User: What chemical problem does this site pose for a minibinder? The target is a VWA domain-containing protein from unclassified Chloroflexota.

Target: MGHPSLGLPPADRTAGHPRAAARLRAERHRLAPLALEASVRLAPAFAARYSEVDMRRFLRDLDRHIEQLARALETDEDGFVTNYGEWLVPVYRRRGVPMRDFIVLLGGLRDAVLTVLPSEDVTVTRRLIERWAGRLKHHGRLPGDHQGNRIVRFFWKGAGFADDSVV

Starting binder: SVKILSDEELVKIIKEIFKKIMKLKKKIDKMEEAGDNSEEEKNKIRKKLEELKAEISNYMETQPLSLKLKKGFSELDFMIMYLDDLLE

Here is the predicted structure of the unmutated complex.
Amino acid sequence: MGHPSLGLPPADRTAGHPRAAARLRAERHRLAPLALEASVRLAPAFAARYSEVDMRRFLRDLDRHIEQLARALETDEDGFVTNYGEWLVPVYRRRGVPMRDFIVLLGGLRDAVLTVLPSEDVTVTRRLIERWAGRLKHHGRLPGDHQGNRIVRFFWKGAGFADDSVV
Amino acid sequence: SVKILSDEELVKIIKEIFKKIMKLKKKIDKMEEAGDNSEEEKNKIRKKLEELKAEISNYMETQPLSLKLKKGFSELDFMIMYLDDLLE
Repeated sequence: MGHPSLGLPPADRTAGHPRAAARLRAERHRLAPLALEASVRLAPAFAARYSEVDMRRFLRDLDRHIEQLARALETDEDGFVTNYGEWLVPVYRRRGVPMRDFIVLLGGLRDAVLTVLPSEDVTVTRRLIERWAGRLKHHGRLPGDHQGNRIVRFFWKGAGFADDSVV
Repeated sequence: SVKILSDEELVKIIKEIFKKIMKLKKKIDKMEEAGDNSEEEKNKIRKKLEELKAEISNYMETQPLSLKLKKGFSELDFMIMYLDDLLE
């Protein structure tokens, strides 16, 4: 932290990869369109299946995916992508985007990362994307209602970190 | 010149935003159950979701968040994404 300002040490500075996260965020405008282009190369039928409106939605989504990757990298906490993916599965299902196509988008993002990021950040970022794609192959969470329980669990019922005194 | 909030203040903010999101979720659920597809009502909800999203982003960009607080704000962000999709 990577913190966004110069003045405050982040609580998680020693746990993650804040430089890689910062580079992902800095390169987002290059990464997202390159990832979509790479997805089409990985699965040529992808372009035939999806309209221009769908492709614009994928570009918007890739900005979100990159932000969650950055959060997971800077904290060394895969929960930022795995929890996000649990919310994203029903979103893509409603849009008629099968999980295999989302995994293609992640493969495209991996390829874009290999092209855009310096070598020192590539390995950790690539491995995170590959772990995320692997976990998505086992999606089975109930949409919507289950996802809200994490906030209640962490902030009202004392199920979060060790200190519950504020809740 | 950004004011740094205490953890207690930030937890209170997460709870307040969560309550607002849940109120919007209930409104969407009632519209869906009643078959109400009013684009005007959907746009009112979209605008409120955009305001909450911006507020969350501002806290995450400007405050020194512990991992617990980062997870809390991120979860609110995911809930908003899900509600945005229901309105499409």

Advisor: The site is mostly helical and mixes exposed aromatic rings with many arginines, so a binder must cover greasy surface while accommodating positive charge. Every structure and outcome here reflects a prediction model's view of the interface, not an experiment. Each mutant is compared with the running best, initially the starting binder.

User: What does E to Q at position 75 do? This glutamate in the binder's third helix hydrogen-bonds to target W87, touches I151 and forms a salt bridge with R150.

Advisor: Predicted affinity is much lower. The mutant cannot be placed reliably on the target. Glutamine is similar in shape but neutral, so the charge probably matters.

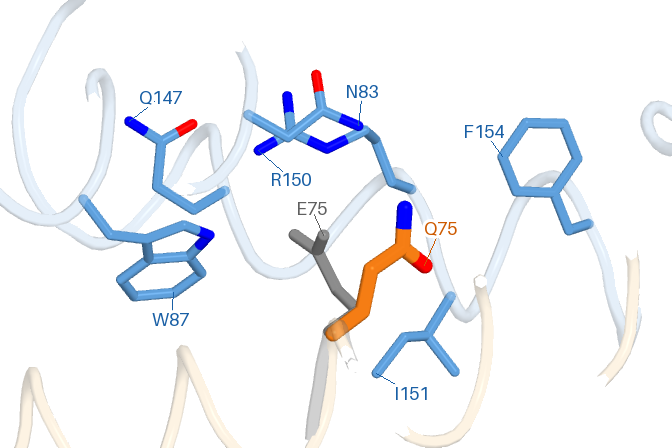
E to Q at position 75, overlaid on the earlier pose near target W87 and R150, with the old side chain gray, the new orange and target residues blue. Here and below, any dashes link polar atoms that lie close in one sampled model; a bond that most other predictions lack is treated as absent in the text.

User: And E to D at position 88? The binder's terminal glutamate pairs with target R57 and R60.

Advisor: The modelled interaction is about as strong, so E88 stays. The pose shifts, but aspartate keeps both salt bridges, suggesting that either acid can reach these flexible arginines.

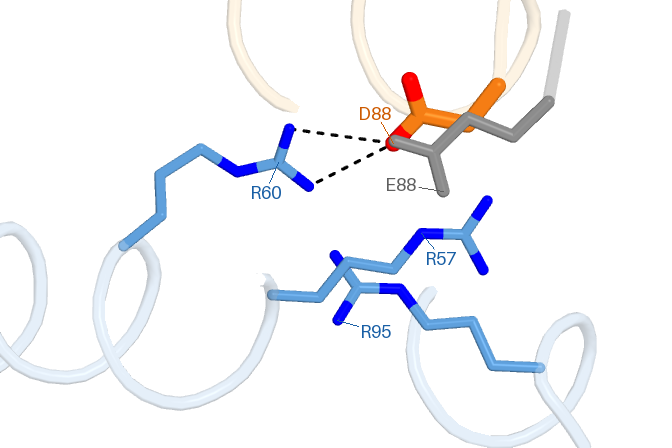
E to D at position 88, with target R57 and R60.

User: Binder L86 rests against target R94. What about L to V at position 86?

Advisor: Predicted affinity hardly changes, and the mutation is not kept. Valine still touches R94 in a shifted pose, so leucine's extra length seems dispensable.

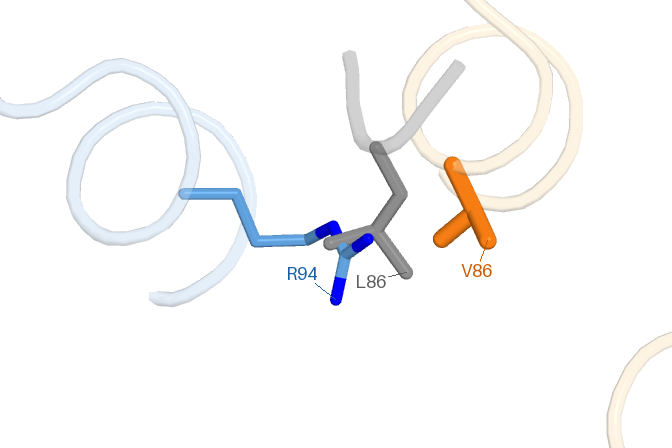
L to V at position 86, with target R94.

User: How does S to W at position 74 fare? The serine hydrogen-bonds to target R71 and touches F80.

Advisor: It is predicted to bind far more weakly. Tryptophan touches both residues but loses the hydrogen bond. New salt bridges form elsewhere, yet binder L67 and K70 leave target F80, and binder E75 loses its hydrogen bond to target W87. The bulky ring probably displaces the helix.

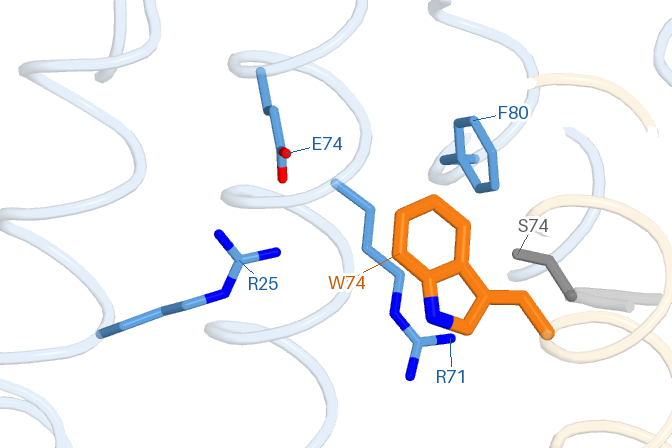
S to W at position 74, with target R71 and F80.

User: Binder L76 lies against target I151. What happens with L to R at position 76?

Advisor: The modelled interaction gets much weaker. No dependable pose emerges, plausibly because a long, charged side chain suits this hydrophobic contact poorly.

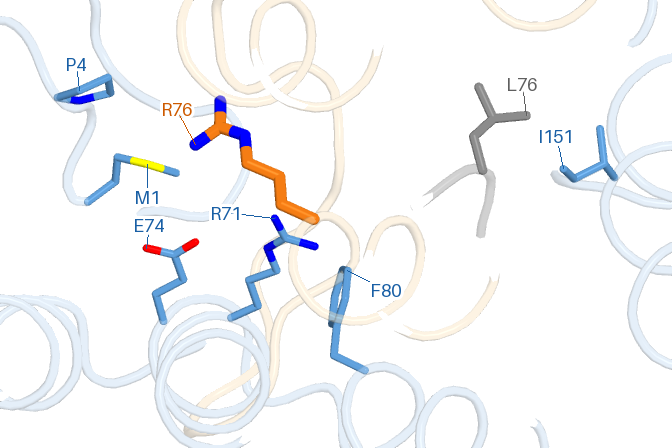
L to R at position 76, overlaid on the earlier pose near target I151.

User: And L to A at position 76, shrinking the side chain that meets target I151?

Advisor: This mutant also comes out far behind in the prediction. Its placement is again uncertain. Together, the two mutants suggest a need for both hydrophobicity and enough bulk to reach I151.

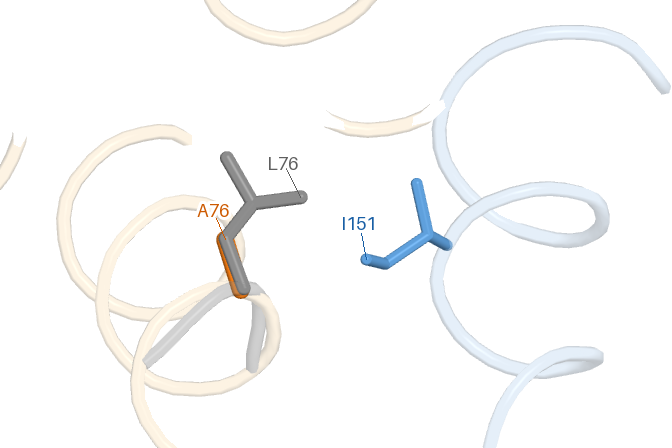
L to A at position 76, overlaid on the earlier pose near target I151.

User: What about S to E at position 66, a binder loop residue with no persistent target contact?

Advisor: Predicted binding is essentially level, so serine stays. The pose moves, but glutamate finds no lasting partner either, which likely explains the tolerance.

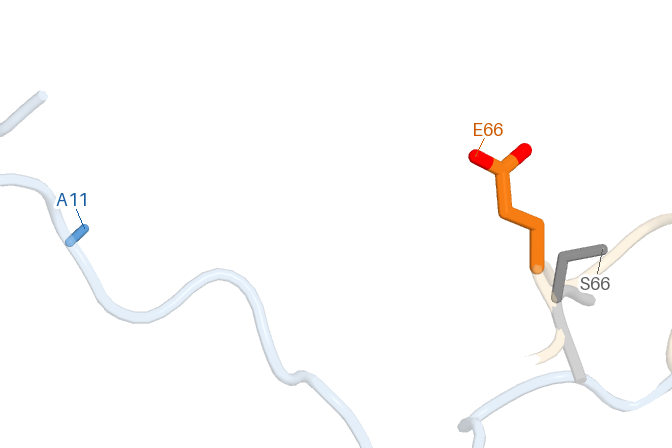
S to E at position 66, with target A11.

User: Binder K70 leans on target F80. What does K to V at position 70 do?

Advisor: It is predicted to weaken binding. Valine still touches F80, but the pose shifts, binder L67 leaves target E77, and hydrophobic contacts form elsewhere. The contacts give no clear cause, though β-branched valine generally suits helices less well than lysine.

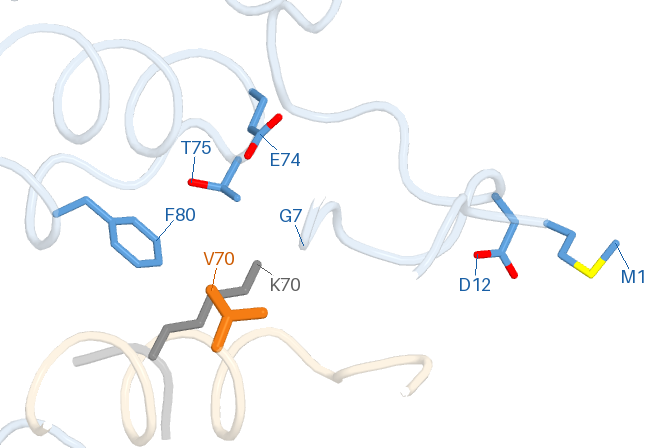
K to V at position 70, with target E74, T75 and F80.

User: And F to Y at position 18? This ring in the binder's first helix meets target I151, V152 and W156.

Advisor: There is little change in predicted affinity, and F18 remains. In the shifted pose tyrosine retains only W156, so the other contacts may not be essential.

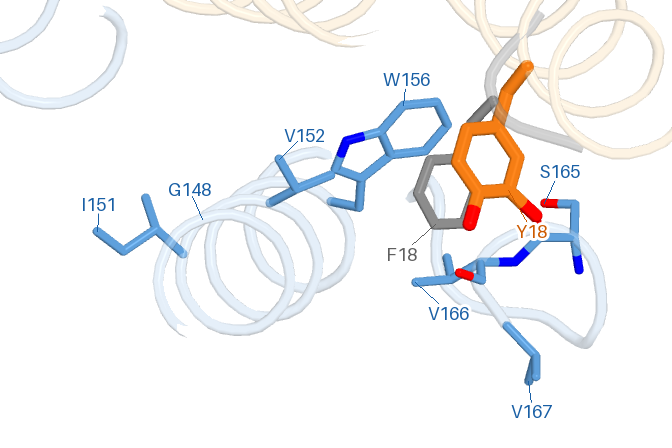
F to Y at position 18, with target I151, V152 and W156.

User: What about S to E at position 74, replacing the serine that bonds to target R71 beside F80?

Advisor: Predicted affinity drops sharply. Although an acid could in principle pair with R71, no trustworthy pose results. Considering tryptophan too, this spot probably has room only for something small.

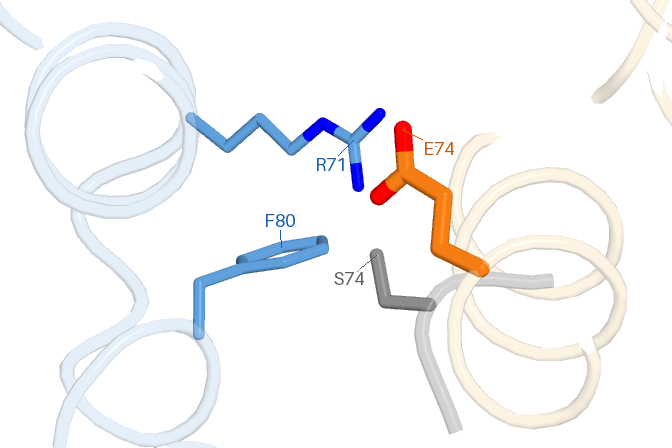
S to E at position 74, with target R71 and F80.

User: Binder D85 touches target V91 and forms salt bridges with R94 and R95. How does D to L at position 85 fare?

Advisor: The mutant is predicted to bind much more weakly. Its position on the target is unresolved. Leucine likely leaves those arginines without a countercharge.

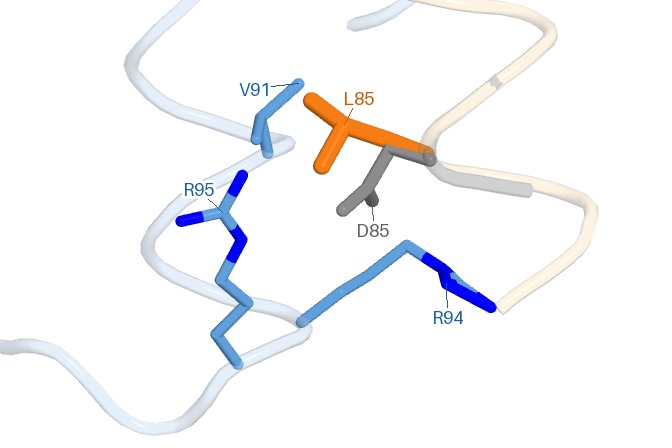
D to L at position 85, overlaid on the earlier pose near target V91, R94 and R95.

User: And E to R at position 75, reversing the charge that sits by target R150, W87 and I151?

Advisor: The modelled interaction gets weaker. Arginine loses those partners and only grazes target N83 and V166, while binder M81 slips off target W87. As with glutamine, losing the acid is the likely cause, though the contacts do not explain why reversal costs less.

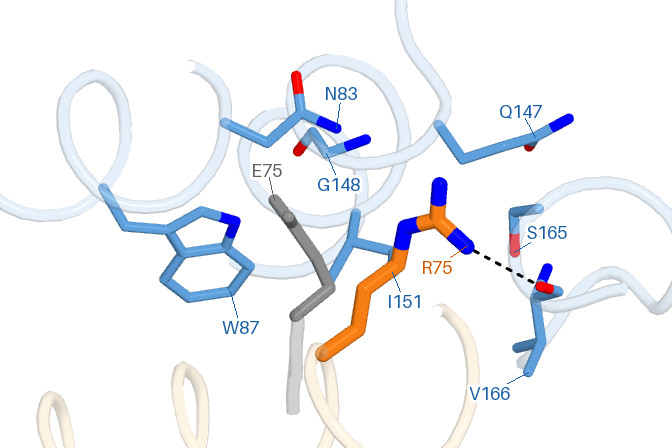
E to R at position 75, with target N83, W87 and V166.

User: What does D to Q at position 29 do? This first-helix aspartate makes no steady contact with the target.

Advisor: Predicted affinity is higher, and this mutant becomes the running best. Glutamine makes no steady contact either, so the interface offers no explanation. Its greater helix propensity might help the binder's fold.

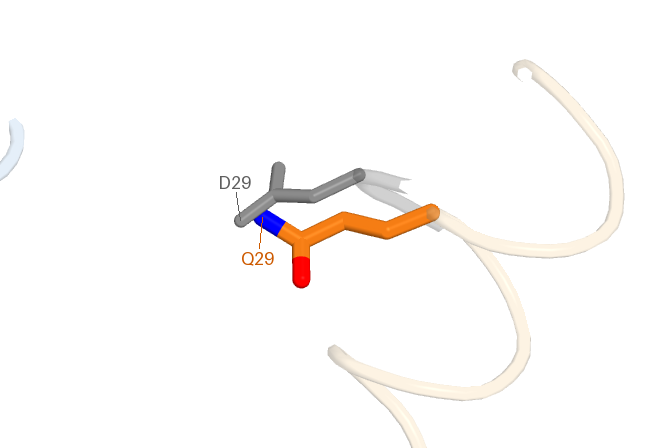
D to Q at position 29, with no target residue near enough to draw.

User: In this running best, binder K68 touches target F161. What about K to I at position 68?

Advisor: It comes out behind in the prediction. The pose shifts and isoleucine merely brushes target F155. Lysine's long, flexible chain may reach this aromatic patch more easily.

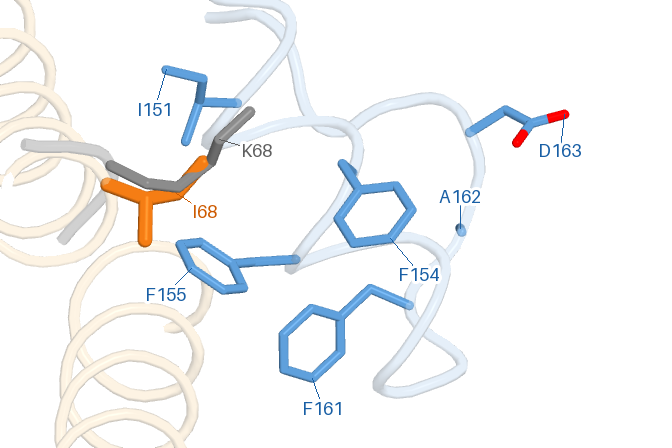
K to I at position 68, with target F155 and F161.

User: And L to K at position 86, where leucine lies against target R94?

Advisor: This is predicted to strengthen binding, and K86 joins Q29 in the running best. Lysine sits near the like-charged R94, so local chemistry does not explain the gain. Elsewhere, binder K68 gains a hydrogen bond to the backbone of target F154, which may contribute.

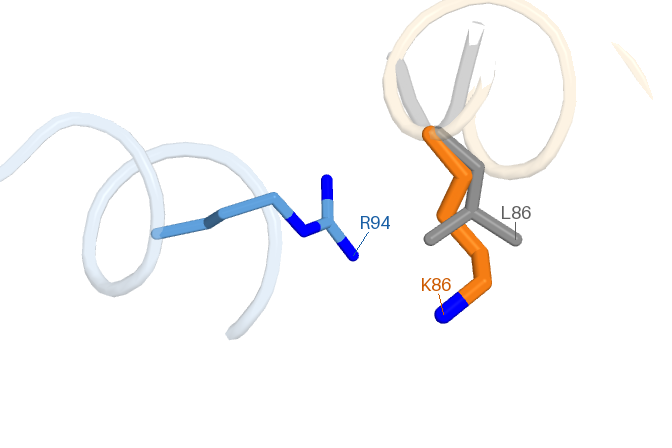
L to K at position 86, with target R94.

User: On this background, what does D to L at position 85 do? The aspartate still touches target V91 and pairs with R94 and R95.

Advisor: Again the modelled interaction gets far weaker. Leucine contacts V91 and R94 without the salt bridges, and the shifted pose takes binder V11 and K15 off target F155. Hydrophobic contact apparently cannot replace the charge pairing.

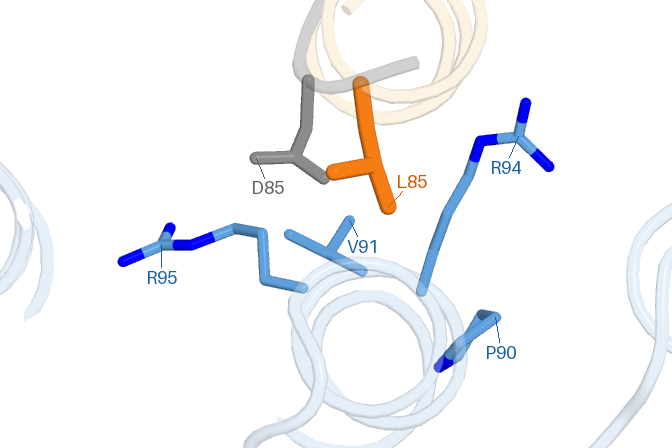
D to L at position 85, with target V91, R94 and R95.

User: Binder F78 contacts target Q68, N83, Y84 and W87. What about F to N at position 78?

Advisor: The mutant is predicted to bind more tightly, so N78 enters the running best. Asparagine keeps only Y84 and W87, while binder K70 gains a salt bridge with target E74. A smaller, polar residue may let the helix seat better.

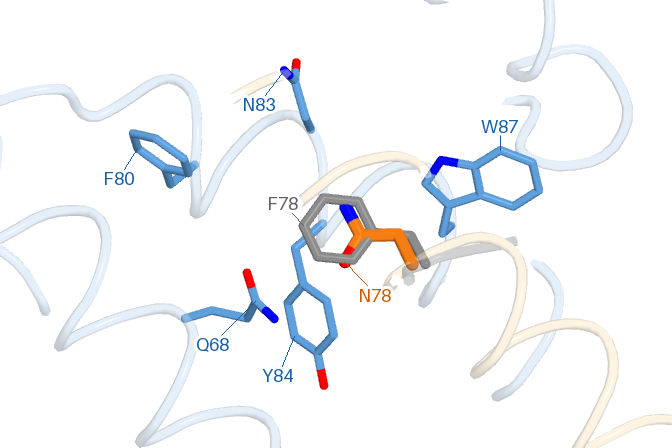
F to N at position 78, with target Q68, N83, Y84 and W87.

User: And K to Q at position 71? The lysine touches target F80 and forms a salt bridge with E77.

Advisor: Predicted affinity is about the same, and K71 stays. Glutamine touches target F80 and F154, while binder K68 loses its hold on F154. The salt bridge seems expendable, or the new contacts offset its loss.

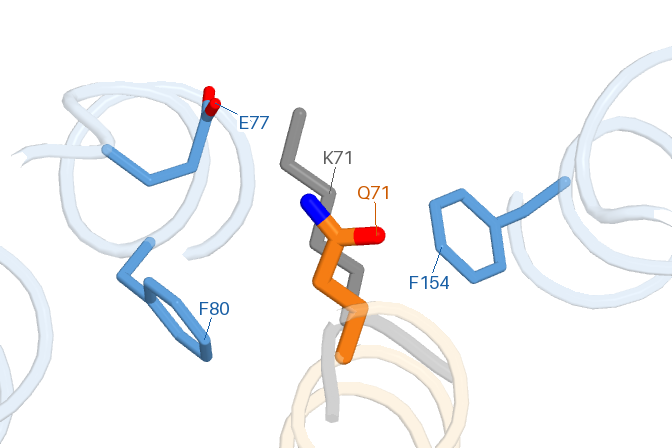
K to Q at position 71, with target E77, F80 and F154.

User: Which design is best overall?

Advisor: The one combining D to Q at position 29, N in place of F at position 78, and L to K at position 86. It comes out far ahead of the starting binder in the prediction, with a confidently modelled interface.

Final binder: SVKILSDEELVKIIKEIFKKIMKLKKKIQKMEEAGDNSEEEKNKIRKKLEELKAEISNYMETQPLSLKLKKGFSELDNMIMYLDDKLE

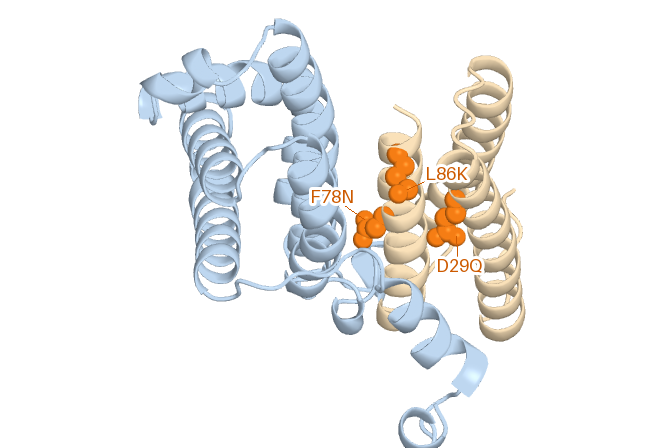
The final complex, with the target pale blue, the binder pale orange and side chains that differ from the start as orange spheres.

User: So what does this target want from a binder?

Advisor: The predictions favor a third helix with well-placed acids: E75 facing target R150 and W87, and D85 beside target R94. Either acid serves at position 88, by target R57 and R60. They also favor a small hydrogen-bonding residue at position 74, against target R71 and F80, and a leucine-sized hydrophobe at position 76, against target I151.

Lysine is preferred to the β-branched residues tried at positions 68 and 70. Asparagine is favored over phenylalanine at position 78, as are Q29 and K86 over the original residues, for less certain reasons. The binder's first helix covers target F155 and W156, and binder M79, M81 and Y82 surround target W87, though of these contacts only position 18 is tested.

The changes to avoid, on these predictions, are removing the negative charge at position 75 or 85, enlarging position 74, and shrinking or charging position 76.